Scientist: Which surface of the target does the binder cover? The target is a methyltransferase from Sordariomycetes, or possibly one domain of it: MAILQSASEAFWGLLHPWIFMSVSLSFLPGTLLRLLRARQLLAHLLPSPSRLRDAWFGDFWSAVGPQVREMGEDRVVPLLEGRVHRGQALEDPAVVRGVNGAEPGLRGTVLEIGAGSGMWVGLLGKFVDPRLRKAEGPAAAAANPTTPGGGSTNGERAAAEDRETALEEAMELRQRRGLEGGQLGGGGSSPHTVTRILGVEPNAGHHAELRRRVVEAGLDGVYEIVPVGIEDLAASGKVERGSVDCIVSILCLCSIPEPRRHITELYGYLKPGGKWYVYEHVKCSNSWAMVLYQAIVELFWPHLIGGCHLQRETGKWLREAGPWTSVDLAQPVQEPWWHCVPHITGTLTK
The starting design is an 87-residue minibinder: HVSFRDVSNMSDEDVARLLSTAEGRQTHLIPAVVGYHLGRLTPNEFHDFLLAYLLAVAAGDHPPPTDSPPFRRFRASRRRLRRRYPR

Modelled complex:
Amino acid sequence: MAILQSASEAFWGLLHPWIFMSVSLSFLPGTLLRLLRARQLLAHLLPSPSRLRDAWFGDFWSAVGPQVREMGEDRVVPLLEGRVHRGQALEDPAVVRGVNGAEPGLRGTVLEIGAGSGMWVGLLGKFVDPRLRKAEGPAAAAANPTTPGGGSTNGERAAAEDRETALEEAMELRQRRGLEGGQLGGGGSSPHTVTRILGVEPNAGHHAELRRRVVEAGLDGVYEIVPVGIEDLAASGKVERGSVDCIVSILCLCSIPEPRRHITELYGYLKPGGKWYVYEHVKCSNSWAMVLYQAIVELFWPHLIGGCHLQRETGKWLREAGPWTSVDLAQPVQEPWWHCVPHITGTLTK
Amino acid sequence: HVSFRDVSNMSDEDVARLLSTAEGRQTHLIPAVVGYHLGRLTPNEFHDFLLAYLLAVAAGDHPPPTDSPPFRRFRASRRRLRRRYPR
């Protein structure tokens, strides 16, 4: 009977966030034991337990993040290709051009918000001008000039640190060459081809892995890590207002501080005709009862799921950020309308 | 790590063996939870993955019976997912 089946589906959907949070909780004993054995437990509890929460989330995310990357690709690839319309991934190129314009996908200068540890870097690289990726080959390997510390167990730690430092220097040198050279050939011959990516990530704890993934993807001449928060982006001198072709934010606006203010500031970096590509958690807008349910889950969710907030009106704040020539934001069509952790996906054009 | 596609493409024997340990059950559960969260699993498919998890918990350190009704539903869901998400 359709009503009984729908009630069963609703029950399991309501249970889902509690199961997700229980998975997070299951990592806490291991994190506590690890920190205790390393004699770092008090250091993670004082002056506040924020370090413990970060370590715990890190352990949780090491298991869950790869799943999010793999399973999220079917949402993110069509989005970045500009094929998402009213929450639906379109497949026909003529239809895509008709609803999303002649240049629907990523192109030019891309500002990635919430780069994190580089979960999406490899995917972003698929949109980069192939000439820029090929420049990454032997030069990266040749830029490891640091002599290892030795072959002993103590030397293994020193050698690892030296290798990481050499990789970091190679990345920085390649980033300088990319910026100085202007080797993107004016970009005009490939208007839908990405020529520069700015990955905004203020948390230094993510930078080593982010750099590693940038090098692995062959993007160290294209992808620049911007190690400041959005509030300091203008002062950084890394990006001018009105200069960005695309902004990408994937599952990060739920976790940033002062999201309404920062969304408004980010709007200012888009060129006229620039696009913002969005896939984010949002407050339920379809049911008063579900808004109440989210409020109950919200009492726990940020504490268990890395500071993510469930009741952000991100779609509203995006629409209010400034005048847009086009706004196409909707819940993904495959998602139950009553989902207690709903998403919006789509594109806003300045 | 064992990805969502890995679980979907495992033989019944291999996934039952995965489910015979606490670590394997968690490895099975995480893709189900994340998959539903991201709209990759329907509510019914999420339900079938959870029932397989509960069957595995009840089986303890032994592989859950692959001919049981919960496991057959789980197999059907894995087949649908393989068609929807090839490779």
């Amino acid at each position: 009977m359709a009503i009984l089946q729908s009630a069963s589906e609703a029950f399991w959907g309501l249970l889902h966030p509690w199961i997700f949070m229980s998975v997070s909780l299951s990592f806490l004993p291991g994190t506590l034991l690890r920190l205790l054995r390393a004699r770092q437990l008090l250091a993670h509890l004082l002056p506040s337990p924020s370090r413990l929460r970060d370590a715990w989330f890190g352990d949780f995310w090491s298991a869950v993040g790869p799943q999010v990357r793999e399973m999220g690709e079917d949402r993110v690839v069509p989005l970045l290709e500009g094929r998402v319309h009213r929450g639906q991934a379109l497949e026909d190129p003529a239809v895509v051009r008709g609803v999303n314009g002649a240049e629907p996908g990523l192109r030019g200068t891309v500002l990635e918000i919430g780069a994190g540890s580089g979960m999406w870097v490899g995917l972003l690289g698929k949109f980069v001008d192939p000439r820029l990726r090929k420049a990454e080959g032997p030069a990266a390997a040749a830029a490891n000039p640091t002599t290892p510390g030795g072959g002993s167990t103590n030397g293994e730690r020193a050698a690892a640190e030296d290798r990481e430092t050499a990789l970091e220097e190679a990345m920085e040198l390649r980033q300088r060459r990319g910026l100085e050279g202007g080797q993107l050939g004016g970009g005009g011959s490939s208007p839908h081809t990405v020529t520069r990516i700015l990955g905004v990530e203020p948390n230094a704890g993510h930078h080593a892995e982010l750099r590693r993934r940038v090098v692995e993807a062959g993007l160290d001449g294209v992808y620049e890590i911007v190690p400041v928060g959005i509030e300091d982006l203008a002062a950084s001198g890394k990006v001018e207002r009105g200069s960005v072709d695309c902004i990408v934010s994937i599952l990060c606006l739920c976790s940033i501080p002062e999201p309404r203010r920062h969304i408004t500031e980010l709007y200012g970096y888009l060129k006229p005709g620039g696009k913002w590509y969005v896939y984010e958690h949002v407050k339920c807008s379809n049911s008063w009862a579900m808004v109440l349910y989210q409020a109950i889950v919200e009492l726990f969710w940020p504490h268990l799921i890395g500071g993510c907030h469930l009741q952000r009106e991100t779609g509203k704040w995006l629409r209010e950020a400034g005048p847009w020539t086009s706004v196409d934001l909707a819940q993904p069509v495959q998602e139950p309308w009553w989902h207690c952790v709903p998403h919006i996906t789509g594109t806003l054009t300045k | 790590h064992v990805s969502f596609r890995d679980v979907s493409n495992m033989s019944d024997e291999d996934v039952a063996r995965l489910l015979s340990t606490a670590e394997g059950r968690q490895t099975h559960l995480i893709p189900a939870v994340v998959g539903y969260h991201l709209g990759r699993l329907t509510p019914n498919e999420f339900h079938d993955f959870l029932l397989a998890y509960l069957l595995a918990v009840a089986a303890g350190d032994h592989p859950p019976p692959t001919d049981s009704p919960p496991f057959r539903r789980f197999r059907a869901s894995r087949r649908r997912l393989r068609r929807r998400y090839p490779r």

Colleague: It covers a largely helical surface, running from the target's Trp12 and His16 past Val23 to Val68 and Met71, plus strand residues such as Tyr279 and His281. The binder's third and fourth helices supply most of the contact. Every structure and effect on binding here is computed rather than measured.

Scientist: The starting design is our baseline until a trial beats it. Is I30M good or bad for binding?

Colleague: Very bad, by prediction. The binder's Ile30, in helix 3, rests against the target's Val23 and Val64, and methionine reaches both too. Elsewhere, binder Gln26 loses its hydrogen bond to target Ser26, and binder Leu38 leaves target Tyr279. The helix may sit differently, but the local contacts don't explain so large a drop.

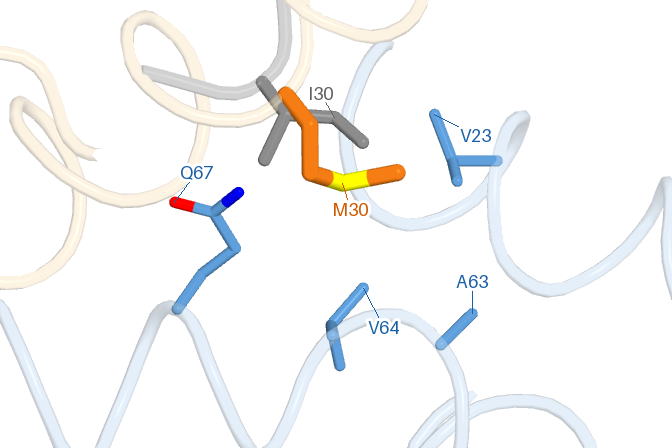
I30M beside target Val23 and Val64, with the old side chain gray, the new one orange and target residues blue. Only one of the repeated predictions is pictured each time, with dashes for its possible hydrogen bonds; only those that persist from model to model count as bonds in the text.

Scientist: How does F46L look for binding?

Colleague: Unremarkable, with predicted binding about unchanged. The binder's Phe46, in helix 4, touches target Trp12 and His16, while leucine keeps only Trp12. A smaller hydrophobic side chain seems sufficient, but the baseline stays.

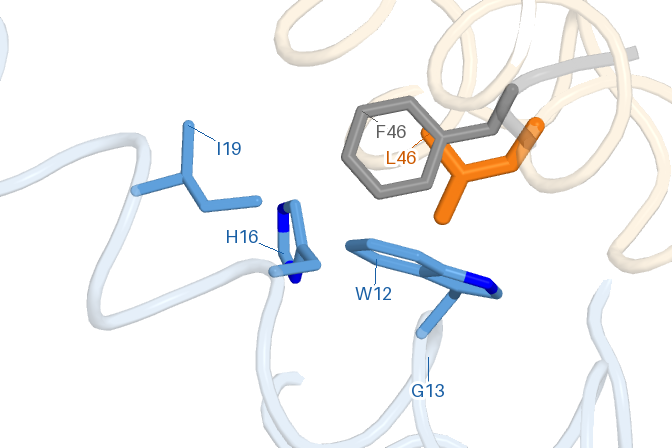
F46L with target Trp12, Gly13, His16 and Ile19.

Scientist: If we make V33Y and G39Q together, do we lose affinity?

Colleague: Yes, predicted affinity falls sharply, and the binder cannot be placed reliably. In the baseline, binder Val33 in helix 3 lies against target Phe20 and makes a backbone hydrogen bond to His16, while the binder's loop residue Gly39 makes one to target Arg75. Either larger side chain might crowd the interface; this trial cannot separate them.

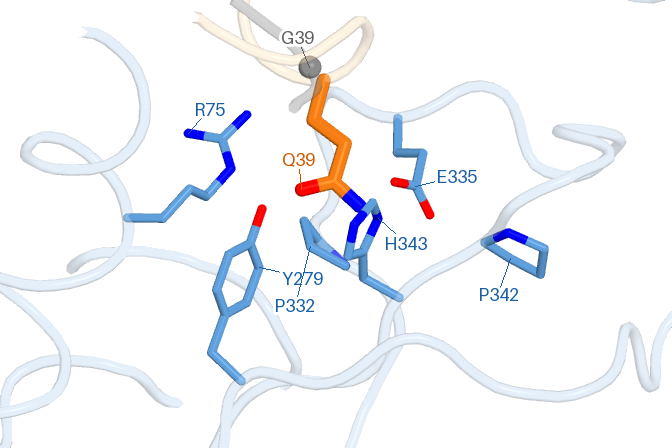
G39Q laid onto the baseline pose, near target Arg75, Tyr279 and Glu335.

Scientist: Good or bad for binding: I30E?

Colleague: Bad, with a large predicted loss and no dependable bound arrangement. A likely reason is that glutamate brings a negative charge to where isoleucine meets the target's Val23 and Val64, which cannot replace the water a carboxylate gives up.

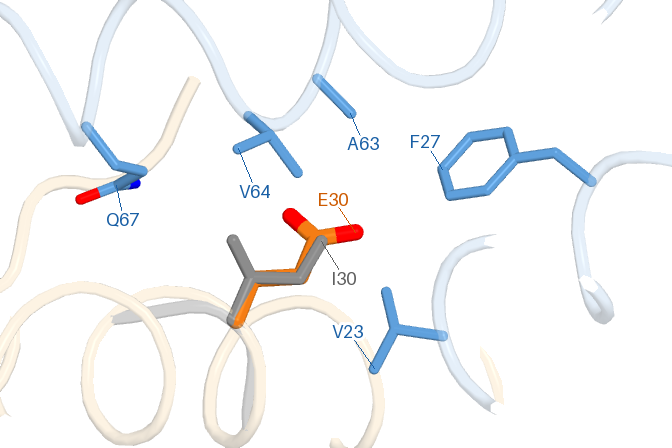
I30E laid onto the baseline pose, near target Val23, Phe27 and Val64.

Scientist: How does S3F look?

Colleague: Poor; modelled binding deteriorates. Ser3, in the binder's opening loop, hydrogen-bonds to target Glu70. Phenylalanine cannot make that bond and only grazes Glu70 and Gln67. Neighbouring binder contacts rearrange too, suggesting that the ring fits awkwardly.

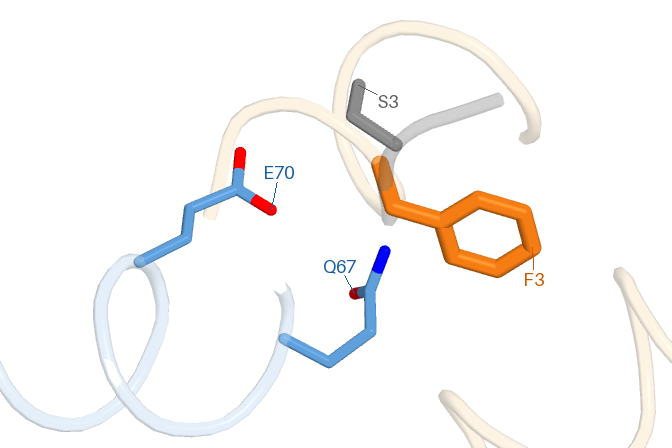
S3F near target Gln67 and Glu70, with the old binder laid onto the new pose.

Scientist: If we make I30R, do we lose affinity?

Colleague: No, predicted affinity is roughly kept, and Ile30 stays in the baseline. Arginine trades the target's Val23 and Val64 for Phe27. Perhaps its long side chain can lie against that ring with the charge still exposed to water, an alternative that methionine and glutamate apparently don't find.

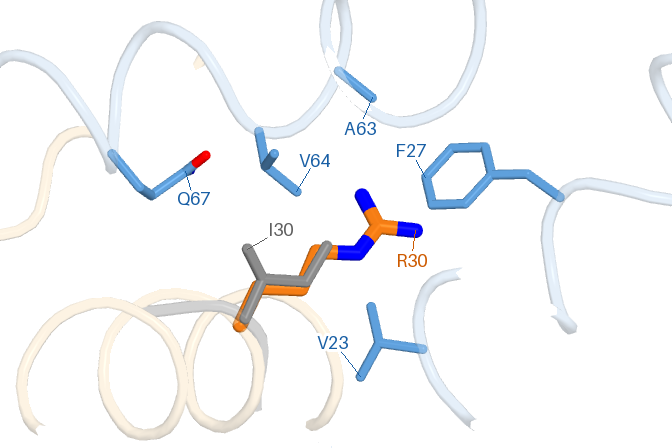
I30R with target Val23, Phe27 and Val64.

Scientist: Is L38E good or bad for binding?

Colleague: Very bad in the prediction, which yields no trustworthy pose. The binder's Leu38, in helix 3, nestles among target Val68, Met71 and Tyr279. Burying a charge in that hydrophobic patch is probably costly.

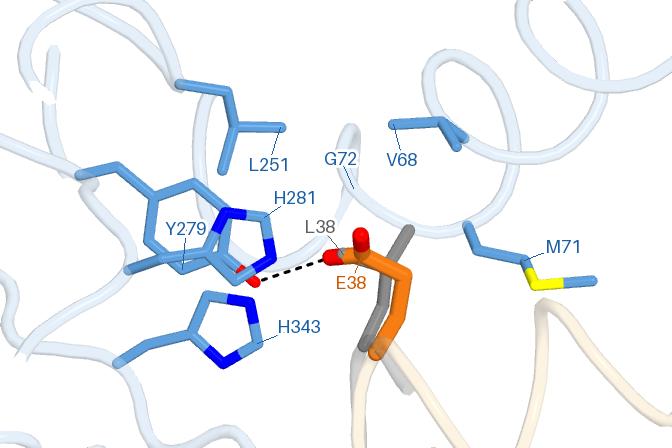
L38E with target Val68, Met71 and Tyr279.

Scientist: How does S3T look for binding?

Colleague: Much like the baseline, by prediction, so it isn't adopted. Threonine leans on target Glu70 without serine's hydrogen bond. That bond therefore seems dispensable, and phenylalanine's problem is more likely its bulk.

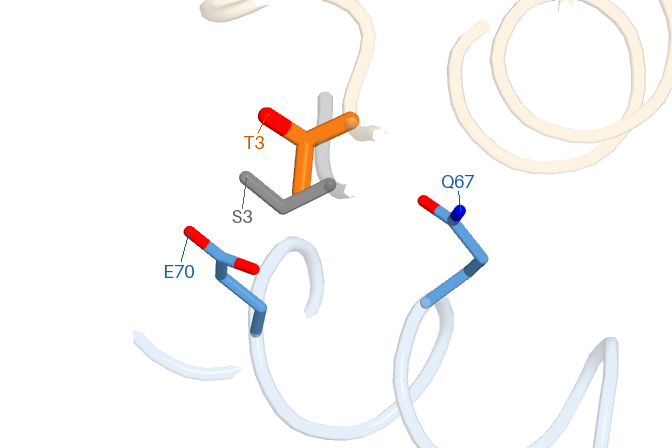
S3T with target Gln67 and Glu70.

Scientist: If we make P43G and L50I, do we lose affinity?

Colleague: No, we are predicted to gain it, and both helix 4 substitutions enter the baseline. Binder Pro43 touches target Glu9 and Pro336, whereas glycine only brushes Glu9. Binder Leu50 meets target Trp12 and Ile19, whereas isoleucine keeps Trp12, and binder Phe46 now reaches Ile19. The helix may settle more comfortably, but neither substitution can take the credit alone.

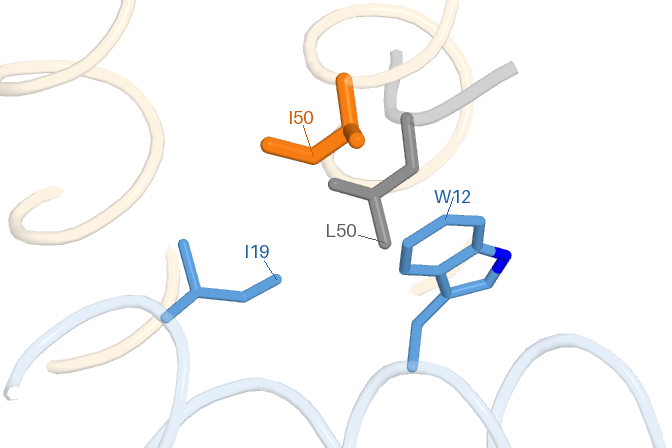
L50I with target Trp12 and Ile19.

Scientist: Good or bad for binding: Q26F?

Colleague: Bad; computed binding is far weaker. In this baseline, binder Gln26 in helix 3 sits against target Phe27. Phenylalanine instead meets target Ser22, Val23 and Ser26, the binder shifts, and its Phe4 and Arg5 lose their hold on the target's Glu70 and Met71 region. Accommodating the ring seems to cost contacts farther away.

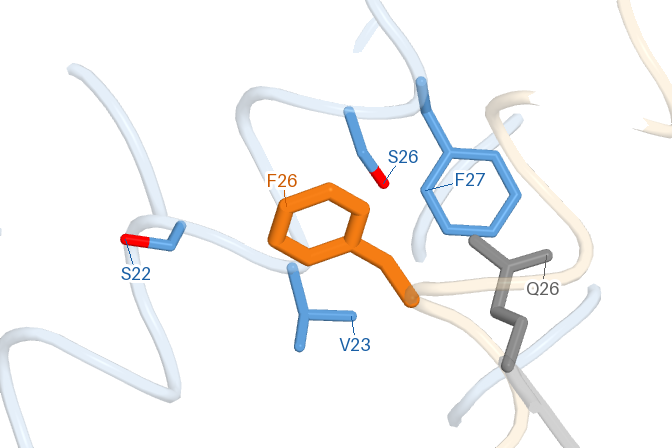
Q26F with target Ser22, Val23, Ser26 and Phe27.

Scientist: How does I50V look?

Colleague: Neutral, with little change expected in binding, so Ile50 stays. Valine keeps isoleucine's contact with target Trp12 and also touches Ile19. Either branched hydrophobic residue appears to suit this spot.

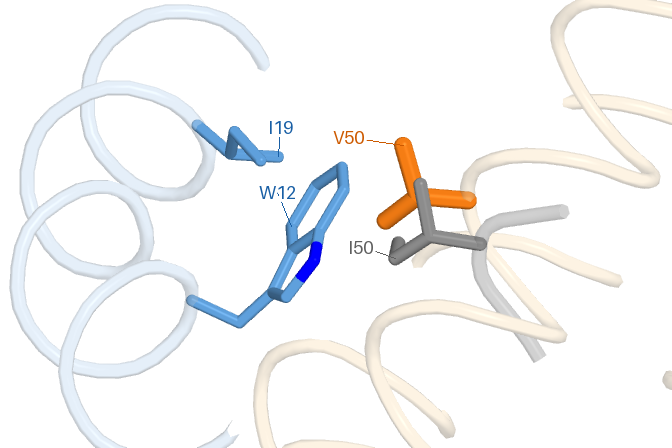
I50V with target Trp12 and Ile19.

Scientist: Does H47R cost us affinity?

Colleague: No, predicted affinity rises, and Arg47 joins the baseline. Like histidine, it lies against target Trp12 from helix 4, but it adds a hydrogen bond to target Ser8. Its longer reach plausibly lets it do both. Binder Val33 also picks up target Ile19 and Val23.

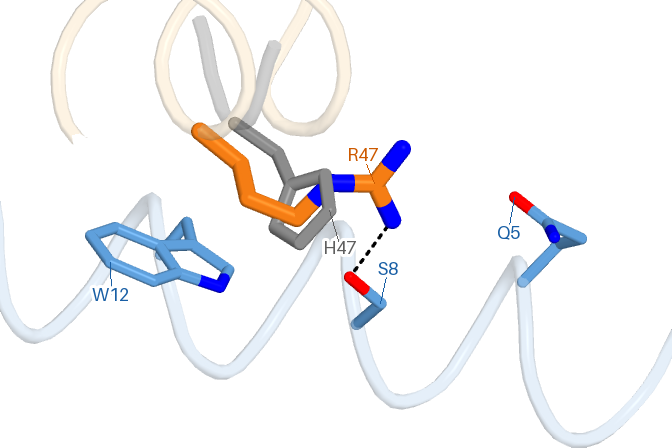
H47R with target Gln5, Ser8 and Trp12.

Scientist: Is H37D good or bad for binding?

Colleague: Neither, as modelled, so His37 stays. This binder residue in helix 3 contacts target His16, Phe20, His281, Val341 and His343, and hydrogen-bonds to His281. Aspartate gives up much of that packing but hydrogen-bonds to both His281 and His343. Those polar partners may offset the loss.

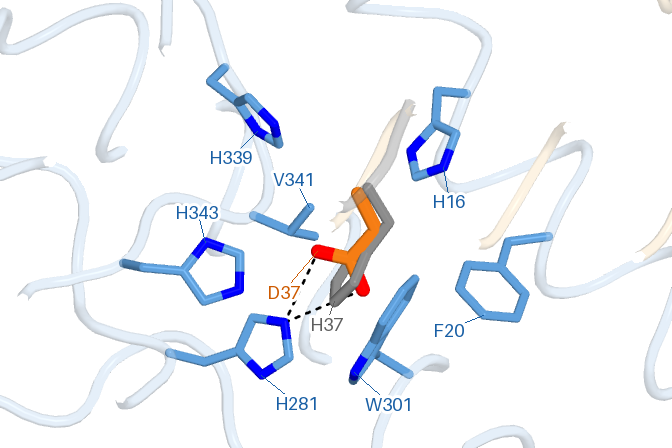
H37D with target His16, Phe20, His281 and His343.

Scientist: How does P31I look for binding?

Colleague: Promising: predicted binding improves, and Ile31 is carried forward. In the baseline, binder Pro31 hardly reaches target Gln67 and Met71, while isoleucine settles against Gln67. Replacing proline also restores a backbone amide hydrogen, which may steady helix 3.

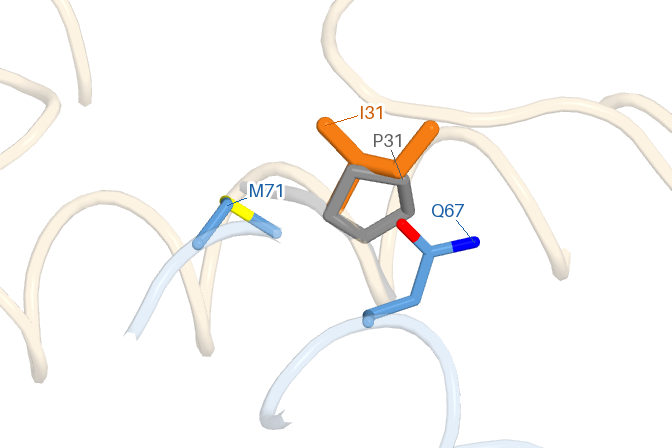
P31I with target Gln67 and Met71.

Scientist: If we make H37Y, do we lose affinity?

Colleague: No, computed affinity holds about level, and the baseline stands. Tyrosine loses histidine's hydrogen bond to target His281 and its contact with His16, but keeps the other packing and reaches target Leu251. This site seems to accept packing and hydrogen bonding in exchange for one another.

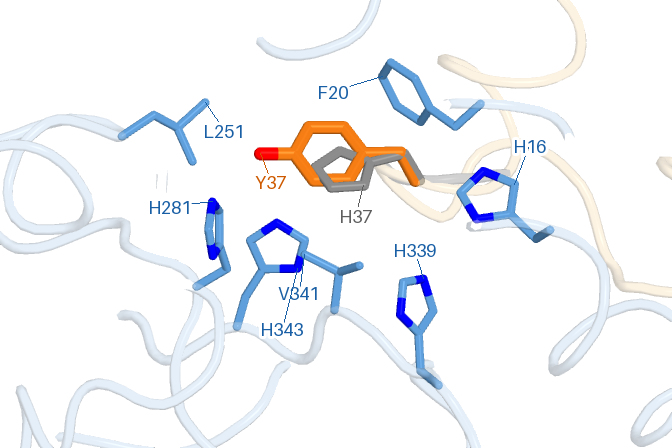
H37Y with target Phe20, Leu251, His281 and His343.

Scientist: Good or bad for binding: F4H with R47L?

Colleague: Bad, by prediction, so neither is kept. In binder helix 1, histidine still touches target Met71 but lacks Phe4's backbone hydrogen bond to Glu70. Binder Leu47 still touches target Trp12 but cannot bond to Ser8 as arginine does. That fits the earlier gain from arginine, though either substitution could be responsible.

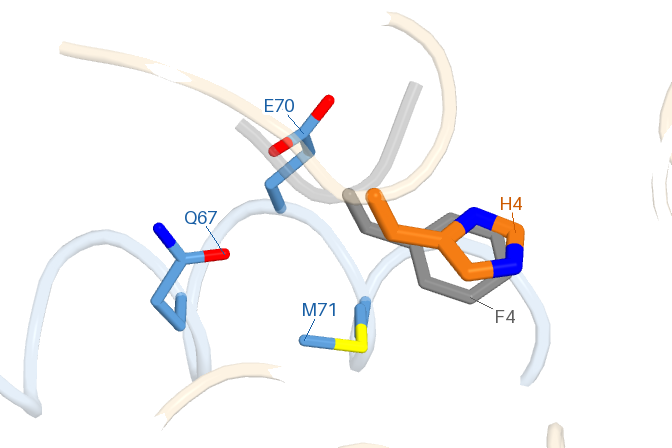
F4H with target Gln67, Glu70 and Met71.

Scientist: How does H1V look?

Colleague: Unremarkable; predicted binding is about the same, and His1 stays. At the binder's tip, histidine only skims target Pro66 and Gln67, and valine skims Gln67, so there is probably little to lose.

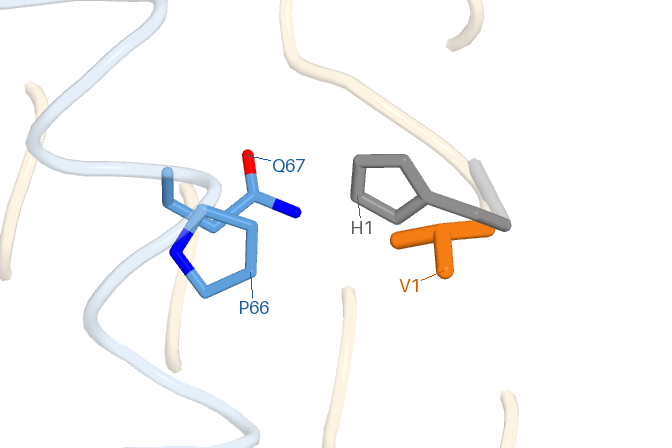
H1V with target Pro66 and Gln67.

Scientist: Which design comes out best overall?

Colleague: The one carrying P31I, P43G, H47R and L50I, which is predicted to bind far better than the start, with a confidently modelled interface: HVSFRDVSNMSDEDVARLLSTAEGRQTHLIIAVVGYHLGRLTGNEFRDFILAYLLAVAAGDHPPPTDSPPFRRFRASRRRLRRRYPR

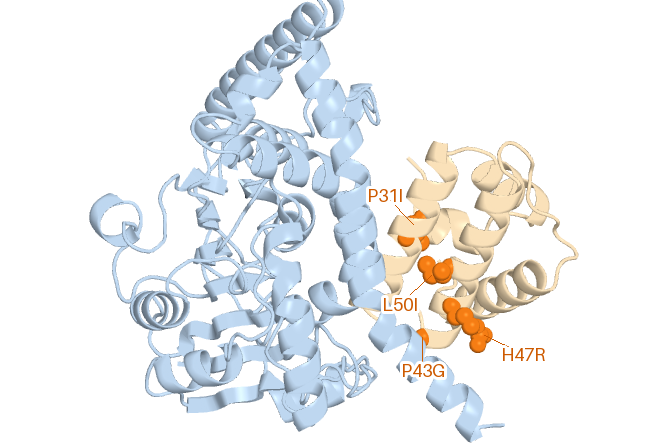
The whole final complex, with the target pale blue, the binder pale orange and side chains that differ from the start as orange spheres.

Scientist: So what does this target want from a binder?

Colleague: The predictions favor a hydrophobic face on binder helix 3, with Ile30, Ile31, Val33, Val34 and Leu38 covering the target's helices around Phe20, Val64, Gln67 and Met71. Position 30 is selective in a way that hydrophobicity alone doesn't capture: arginine is tolerated and methionine is not. Position 37, facing the target's histidines, accepts histidine, aspartate or tyrosine.

On binder helix 4, they favor covering target Trp12 with phenylalanine or leucine at 46, isoleucine or valine at 50, and arginine at 47, which also reaches target Ser8. Glycine at 43 is supported only as part of a pair. In the binder's opening loop, serine or threonine suits position 3.

They disfavor glutamate at binder positions 30 and 38, phenylalanine at 3 and 26, and the pairs V33Y with G39Q and F4H with R47L. Charged side chains seem best placed where they have a polar partner or access to water, and added bulk where it leaves the rest of the interface undisturbed.